User: The starting design is a 91-residue minibinder against a transcriptional regulatory protein from Alphaproteobacteria.

Starting design: SRAEIRRALRRIRRYIPDARPLFVRPVPPPPDDDDDDDGNASRYTFVLRDDDDNIYLGFVHVRNGRVRVEELLPVPSDPNEPNPFLRIRVQ

Target: MSRLIALMRERHAENLSLDQLAGLAGLTSFQLIGLFKRTVGLTPHAYLVHIRLNAACHFLRRGHSLADSALAAGFCDQAALNKHFRRCYGITPLQFAQAVRAG

Folding the sequences together gives this model.
């Protein structure tokens, strides 16, 4: 479990499928989802999205553009970053970037 | 409201005493709150900085003047080590 989480953090920008994650853990996809919910409280995909959002916040605070931050974090484009950021954090990535850069 | 934001910040400062708000925005409450509440519920997202230049996202629910800090999420300083286990669990 900890090795899988470390891999997801290291490779968060890659297109890691549920099947690939399950294969690396030696589990079926159903077994992986169940294990992840018990130990992390999220599905593997939801957890990967949160990792990517945290990485995007780092890039945004360091002055990267929204588009560059989205790609560096592992989102397919800026629109995907906007959608997940708003859904999970309730604000836009631009609002976050402006706040941390202004103050 | 501004009064709610000040109360929320006071509650946040129990966990991060030197928290300075960089941004605060009201966000839509979950749909279930409208069904069960008498209608005076608000949710806010804070962007915060401390004296050590750590950045946080703060999520606060206010219902009928009562403040509950749902979560304080540190923004990691290393982009390759996002860590949801560094969340500050609050009541």
């Amino acid at each position: 479990m900890s090795r899988l989480i470390a891999l997801m953090r290291e490779r968060h920008a890659e297109n890691l499928s549920l099947d690939q994650l399950a294969g690396l853990a030696g589990l079926t996809s159903f077994q992986l989802i169940g294990l992840f919910k018990r130990t992390v409280g999220l599905t593997p995909h939801a957890y990967l999205v949160h990792i990517r959002l945290n990485a995007a916040c780092h890039f945004l605070r360091r002055g990267h553009s929204l588009a560059d931050s989205a790609l560096a974090a592992g989102f397919c484009d800026q629109a995907a970053l906007n959608k997940h950021f708003r859904r999970c954090y309730g604000i836009t990535p631009l609002q976050f970037a402006q706040a941390v850069r202004a103050g | 409201s501004r009064a709610e934001i000040r109360r929320a910040l006071r509650r946040i400062r129990r966990y991060i005493p030197d928290a300075r708000p960089l941004f605060v925005r009201p966000v839509p409450p979950p749909p279930d709150d409208d069904d069960d509440d008498d209608g005076n519920a608000s949710r806010y997202t804070f962007v915060l900085r401390d004296d050590d230049d750590n950045i946080y996202l703060g999520f606060v629910h206010v219902r009928n003047g009562r403040v509950r800090v749902e979560e304080l999420l540190p923004v990691p300083s290393d982009p390759n080590e996002p860590n949801p286990f560094l969340r500050i669990r609050v009541q």

How does the binder sit?

Expert: Its four strands lie against a mostly helical surface. Binder L22, F23, V47, I55, L57, F59 and L73 cover a largely nonpolar patch around target Y89, F96, A99 and V100, while the loop after the fourth strand runs past target N54, C57 and H58. All structures and effects described here come from computation, not experiment.

User: What do L22I, R25E and F59V do to the binder in the first round?

Expert: On the strands, L22 touches target A99, V100 and G103, R25 meets target I91, and F59 rests on target Y89. The set is predicted to be roughly neutral, so the start remains the running best. I22 keeps only target V100, while E25 and V59 keep their partners. A new hydrogen bond from binder N83 to target N54 may offset the lost packing.

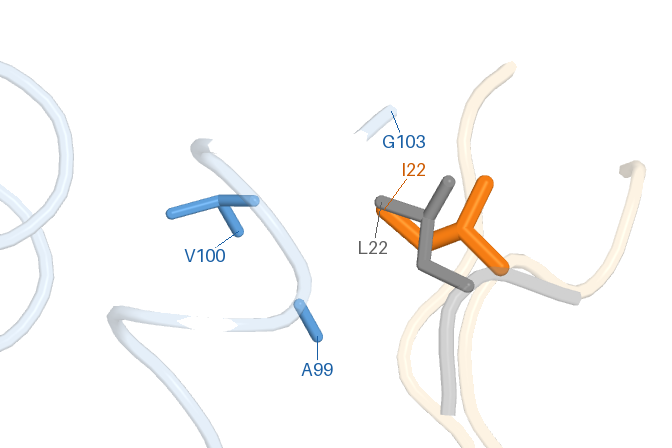
L22I beside target A99, V100 and G103, with the old side chain gray, the new one orange and target residues blue. Only one of the repeated predictions is pictured each time, with dashes for its possible hydrogen bonds; the text counts only contacts that most of the models share.

User: What about L73K, D78S and N83I?

Expert: L73, on strand four, lies against target Y89. In the loop, D78 grazes target H58 and N83 has no steady partner. The prediction is deleterious, and no reliable pose emerges. Putting a charge beside the aromatic ring could be the cost, though no change is isolated.

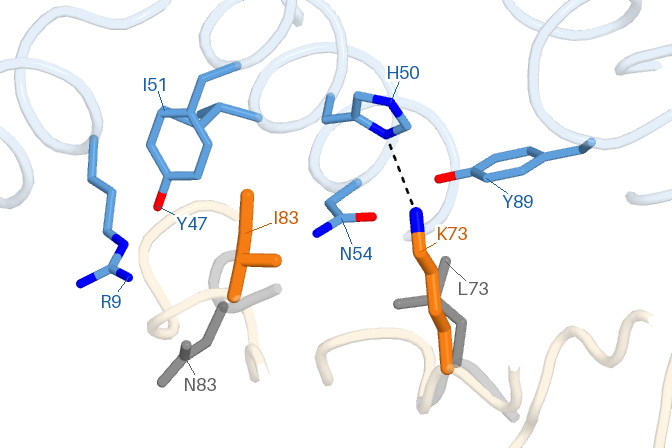
N83I and L73K, with target R9, Y47, H50, I51, N54 and Y89.

User: And V27P, L57N and P79A?

Expert: Loop residues V27 and P79 touch target G90 and H58 respectively, and L57 on strand three spans target Y89 and F96. These changes are predicted to be strongly deleterious. The binder cannot be placed confidently, perhaps because polar asparagine is a poor partner for the aromatic rings.

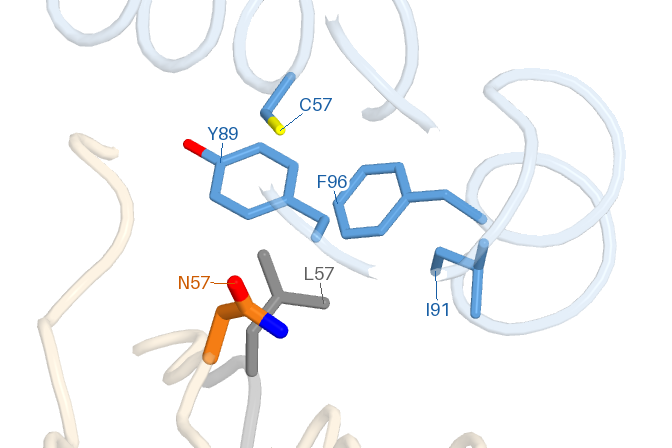
L57N among target C57, Y89, I91 and F96.

User: What does P21V do alone?

Expert: P21 sits on the first strand without a lasting target contact. Valine is predicted to be beneficial and enters the running best. It has no steady partner either, so contacts don't explain the gain. Valine suits strands better than proline and may steady neighboring L22 and F23.

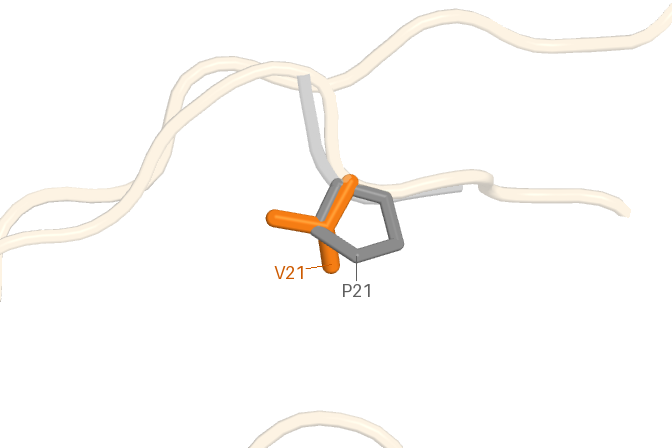
P21V, with no target residue near enough to draw.

User: With V21 in place, how do P79D, P82V and F85D fare?

Expert: All lie in the loop, with P79 against target A55 and H58, P82 brushing target R9, and F85 on target N54. The trio is predicted to be beneficial and is carried forward. D79 forms a salt bridge with target R62, V82 skims target H12 and A55, and D85 just reaches target R9. Acidic side chains near arginines plausibly help, but the credit belongs to the group.

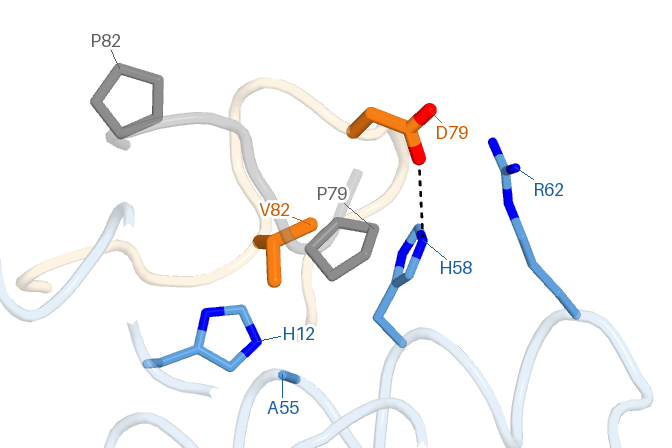
P79D and P82V near target H12, A55, H58 and R62, with the old binder laid onto the new pose.

User: What happens with L22Y?

Expert: L22 still touches target A99, V100 and G103. Tyrosine here is predicted to be strongly deleterious. It keeps those partners, but binder V47 loses target A99 and binder I55 loses target F96. The larger ring may prop the sheet away from the target.

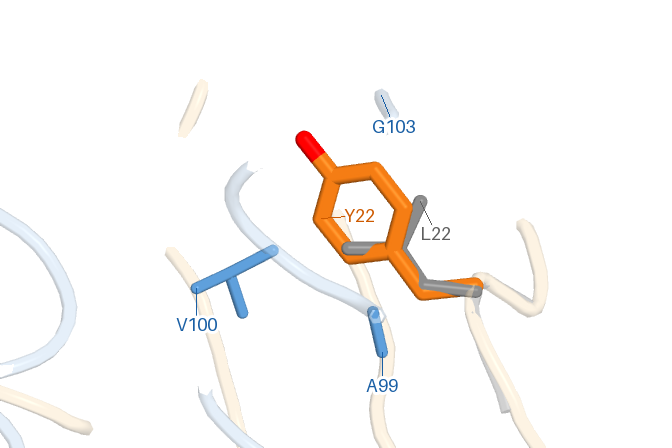
L22Y next to target A99, V100 and G103.

User: How about T45I, R49D and L73F?

Expert: On strand two, T45 hydrogen-bonds to the backbone of target Y89 and touches target I91, while R49 bonds to the backbone of target G103. L73 leans on target Y89. The predicted effect is deleterious. I45 retains packing without the hydrogen bond, and D49 and F73 find no steady partners. Any of these losses could matter.

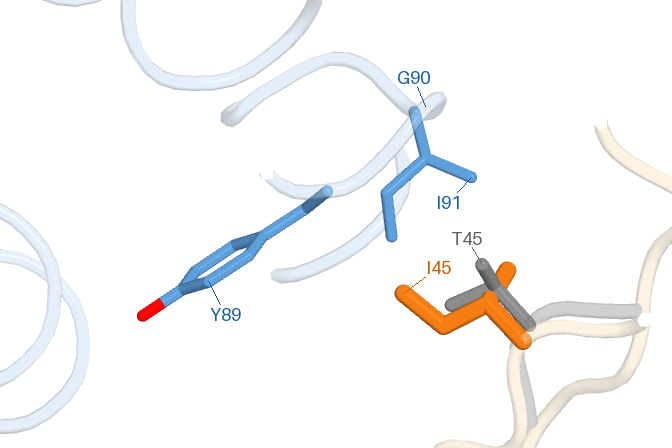
T45I beside target Y89, G90 and I91.

User: And D53E, D78N and E81R?

Expert: D53, on strand three, bonds through its backbone to target R61. In the loop, D78 grazes target H58 and R62, and E81 has no regular contact. This round is predicted to be about neutral and is not kept. E53 preserves the backbone bond, N78 still brushes target H58 and R81 stays free, which probably explains the similar result.

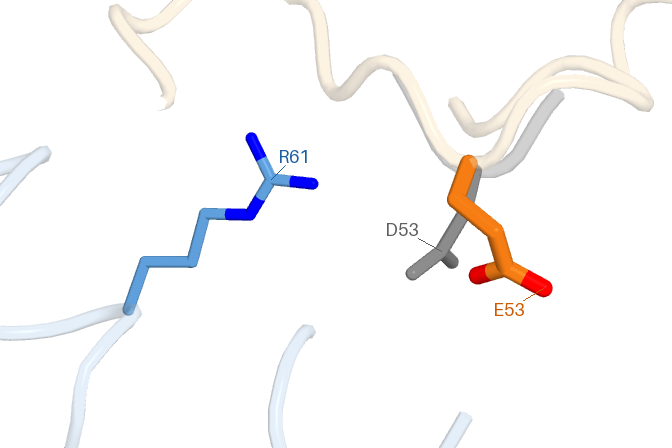
D53E with target R61.

User: What comes of V47A, P76V and D79E?

Expert: V47, on strand two, sits against target F96 and A99. Loop residue P76 touches target N54 and H58, with a backbone bond to the latter, and D79 pairs with target R62. Together the changes are predicted to be highly deleterious, leaving no trustworthy pose. Alanine may leave a gap in the nonpolar patch, and losing proline may loosen the loop.

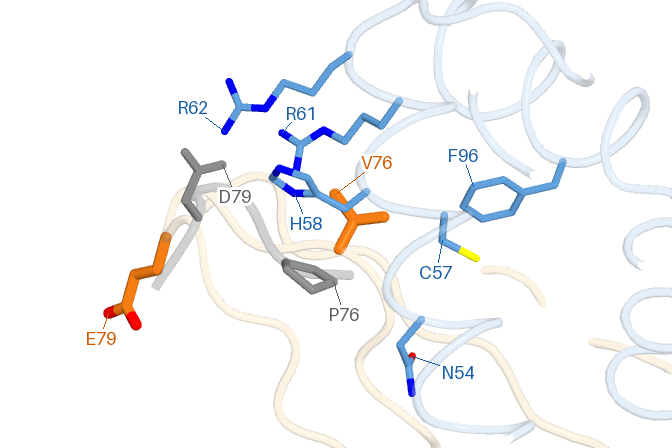
P76V and D79E near target N54, C57, H58, R61, R62 and F96.

User: What about F59E by itself?

Expert: Binder F59 rests on target Y89 from strand three. The change is predicted to be strongly deleterious. E59 loses that contact, and a new hydrogen bond from binder D85 to target Y47 doesn't compensate. Valine kept the contact in the first round, so nonpolar packing seems more important here than a ring.

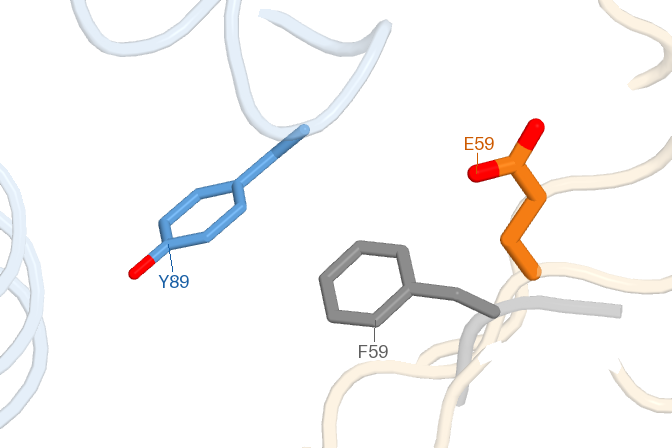
F59E beside target Y89.

User: Suppose L22Y comes with F23K and V47I?

Expert: L22 meets target A99, V100 and G103, its neighbor F23 covers target Q95 and A99, and V47 touches target F96 and A99. The combination is predicted to be severely deleterious, and its placement is uncertain. L22Y alone could account for that, so little can be inferred about the other two.

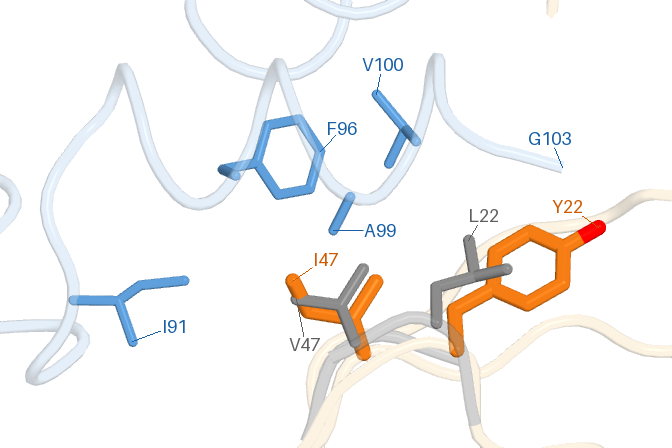
V47I and L22Y with target I91, F96, A99, V100 and G103.

User: How do R25K, N83G and P84K turn out?

Expert: R25 touches target I91. In the loop, N83 now packs against and hydrogen-bonds with target R9 and H12, while P84 grazes target N54. The changes are predicted to be beneficial, and all join the running best. K25 keeps its partner, and both G83 and K84 bond to target R9 through their backbones. Adding glycine and removing proline may let the loop turn toward that arginine.

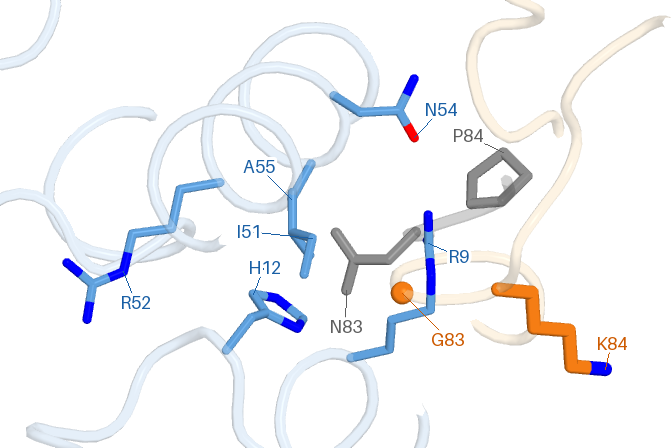
N83G and P84K near target R9, H12, I51, R52, N54 and A55.

User: What of A8S, T45V and L86S?

Expert: A8 in the helix and L86 in the loop lack steady contacts, whereas T45 bonds to the backbone of target Y89 and touches target I91. The prediction is essentially neutral, leaving the running best unchanged. The serines stay free and V45 keeps only the packing, suggesting the hydrogen bond is dispensable when threonine's shape is preserved.

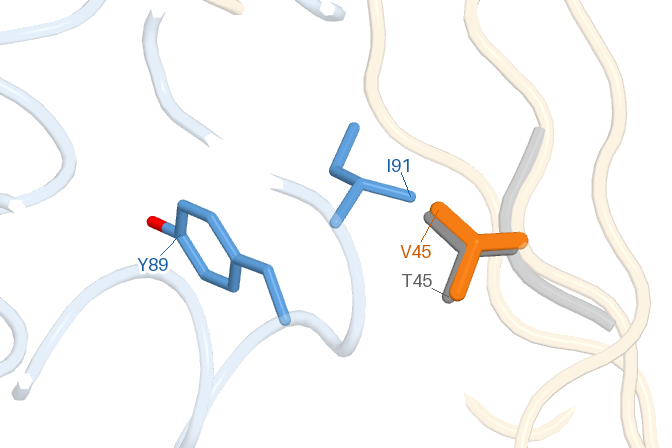
T45V with target Y89 and I91.

User: And P76L, V82I and D85K?

Expert: Along the loop, P76 lies on target N54 and H58, V82 on target A55 and H58, and D85 on target R9. This set is predicted to be deleterious. L76 makes backbone bonds to target N54 and H58 but loses the packing, and I82 and K85 disengage. The loop may fit less closely, and target R9 may repel the lysine.

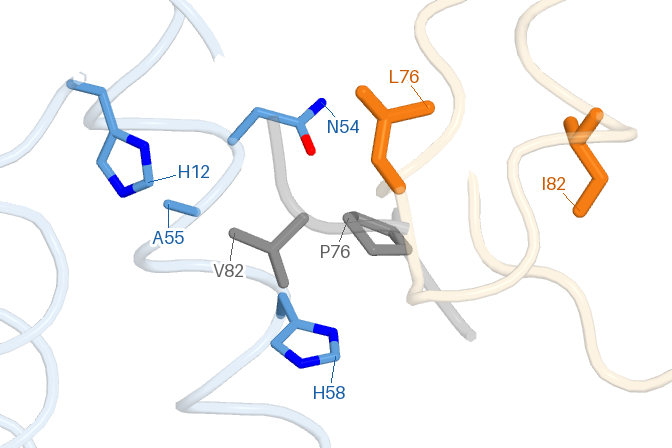
P76L and V82I beside target H12, N54, A55 and H58.

User: What follows from L73P, V75F and D85N?

Expert: L73 meets target Y89, loop residue V75 nestles among target C57, H58 and F96, and D85 touches target R9. A strongly deleterious effect is predicted. The binder shifts, bringing P73 to target L42 and H50 and F75 to target Y47, H50 and I51, while N85 loses contact. Proline may distort the strand, and phenylalanine may be too large for valine's niche.

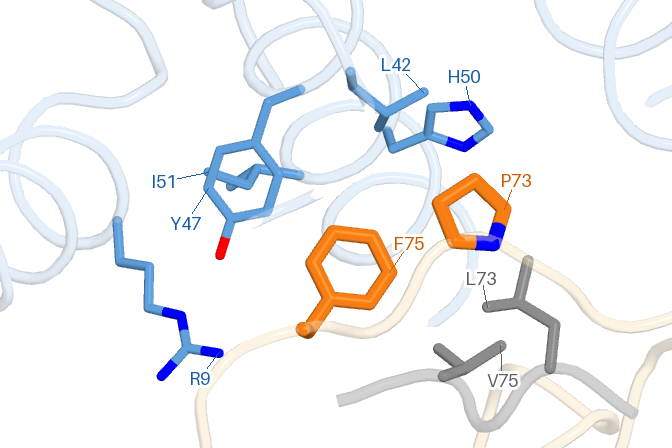
V75F and L73P with target R9, L42, Y47, H50 and I51, with the old binder laid onto the new pose.

User: How about V47Y, V75N and V82E?

Expert: V47 contacts target F96 and A99, V75 contacts target C57, H58 and F96, and V82 contacts target A55 and H58. Replacing them is predicted to be highly deleterious. No dependable pose results, plausibly because bulky or polar groups fit badly where compact nonpolar ones sit.

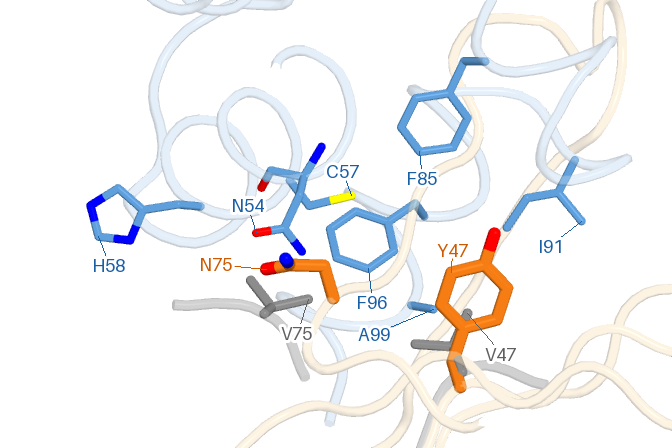
V75N and V47Y near target N54, C57, H58, F96 and A99, with the variant laid onto the earlier design's pose.

User: What do F59Y, P74E and D79E do?

Expert: Binder F59 touches target Y89, P74 on strand four bonds through its backbone to target N54, and D79 now hydrogen-bonds to target H58. The round is predicted to be deleterious. Y59 loses its partner, E74 only skims target N54, and E79 moves onto the target's own F59. Lost packing and lost hydrogen bonds may both contribute.

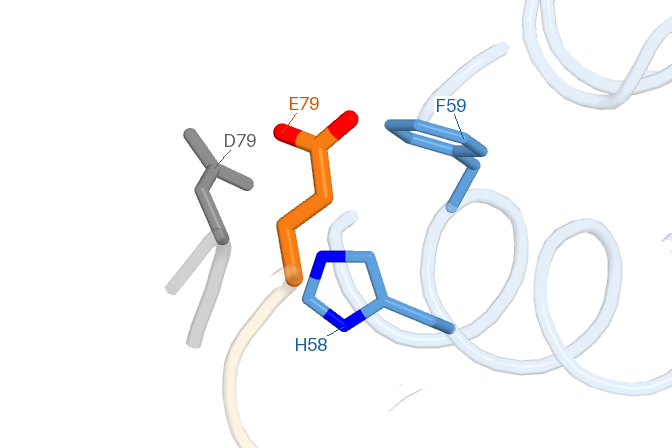
D79E with target H58 and F59.

User: And L22Y with T45S and V82I?

Expert: L22 lies on target A99 and V100, T45 engages target Y89 and I91, and V82 meets target A55 and H58. The outcome is predicted to be strongly deleterious. Y22 adds target G103 and I82 adds target R9 and H12, but S45 loses target I91 and binder R49 loses its bond to target G103. Tyrosine's bulk is again a likely cause, despite the added contacts.

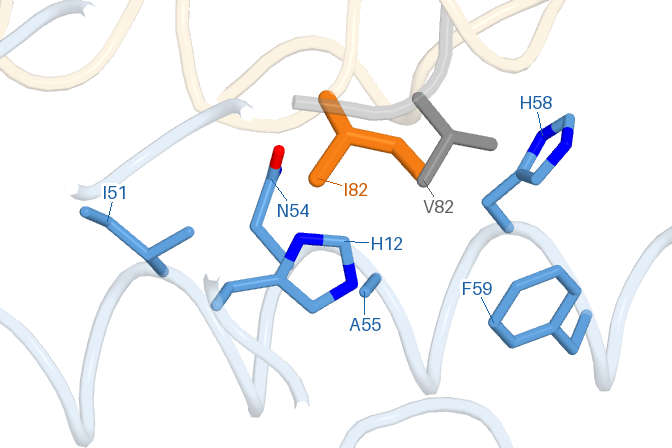
V82I among target H12, I51, N54, A55, H58 and F59.

User: What does F23M do?

Expert: F23 covers target Q95 and A99 from the first strand. Methionine is predicted to be about neutral, so the running best keeps F23. M23 holds the same partners and also reaches target I91, suggesting a flexible nonpolar chain can stand in for the ring.

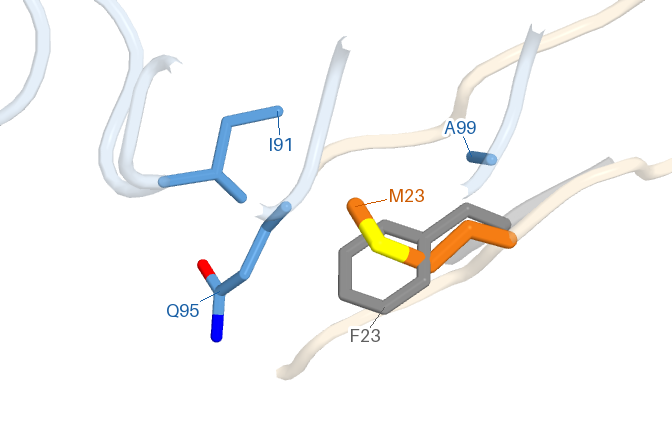
F23M beside target I91, Q95 and A99.

User: Which design is best overall?

Expert: It carries P21V, R25K, P79D, P82V, N83G, P84K and F85D. It is predicted to be far better than the start, with a confidently modelled interface.

Final design: SRAEIRRALRRIRRYIPDARVLFVKPVPPPPDDDDDDDGNASRYTFVLRDDDDNIYLGFVHVRNGRVRVEELLPVPSDDNEVGKDLRIRVQ

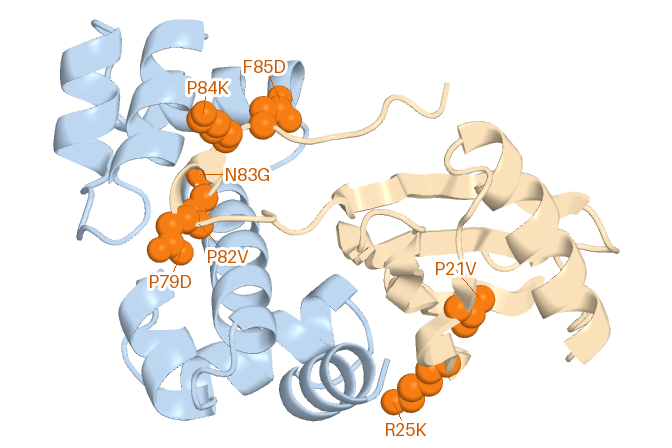
The final complex, with the target pale blue, the binder pale orange and side chains that differ from the start as orange spheres.

User: What does this target want from a binder?

Expert: The predictions favor a closely fitting nonpolar face over target Y89, F96, A99 and V100. On the binder, that means modest aliphatic side chains at L22, V47, I55, L57, L73 and V75, phenylalanine or methionine at 23, and phenylalanine or perhaps valine at 59. Threonine or valine suits 45, and valine is preferred to proline at 21. At the rim, binder R49 and D53 supply polar links to target G103 and R61.

In and just before the loop, they favor binder P74 and P76 against target N54, valine at 82, aspartate at 79 near target H58 and R62, and G83, K84 and D85 beside target R9. These preferences come from grouped changes, so each is less certain.

The clearest things to avoid are tyrosine at binder 22 and glutamate at binder 59, each strongly deleterious alone in the predictions. Grouped changes also argue against resizing V47, placing polar residues at 57, 73 or 75, enlarging V75, putting proline at 73, and replacing P76 or lengthening D79.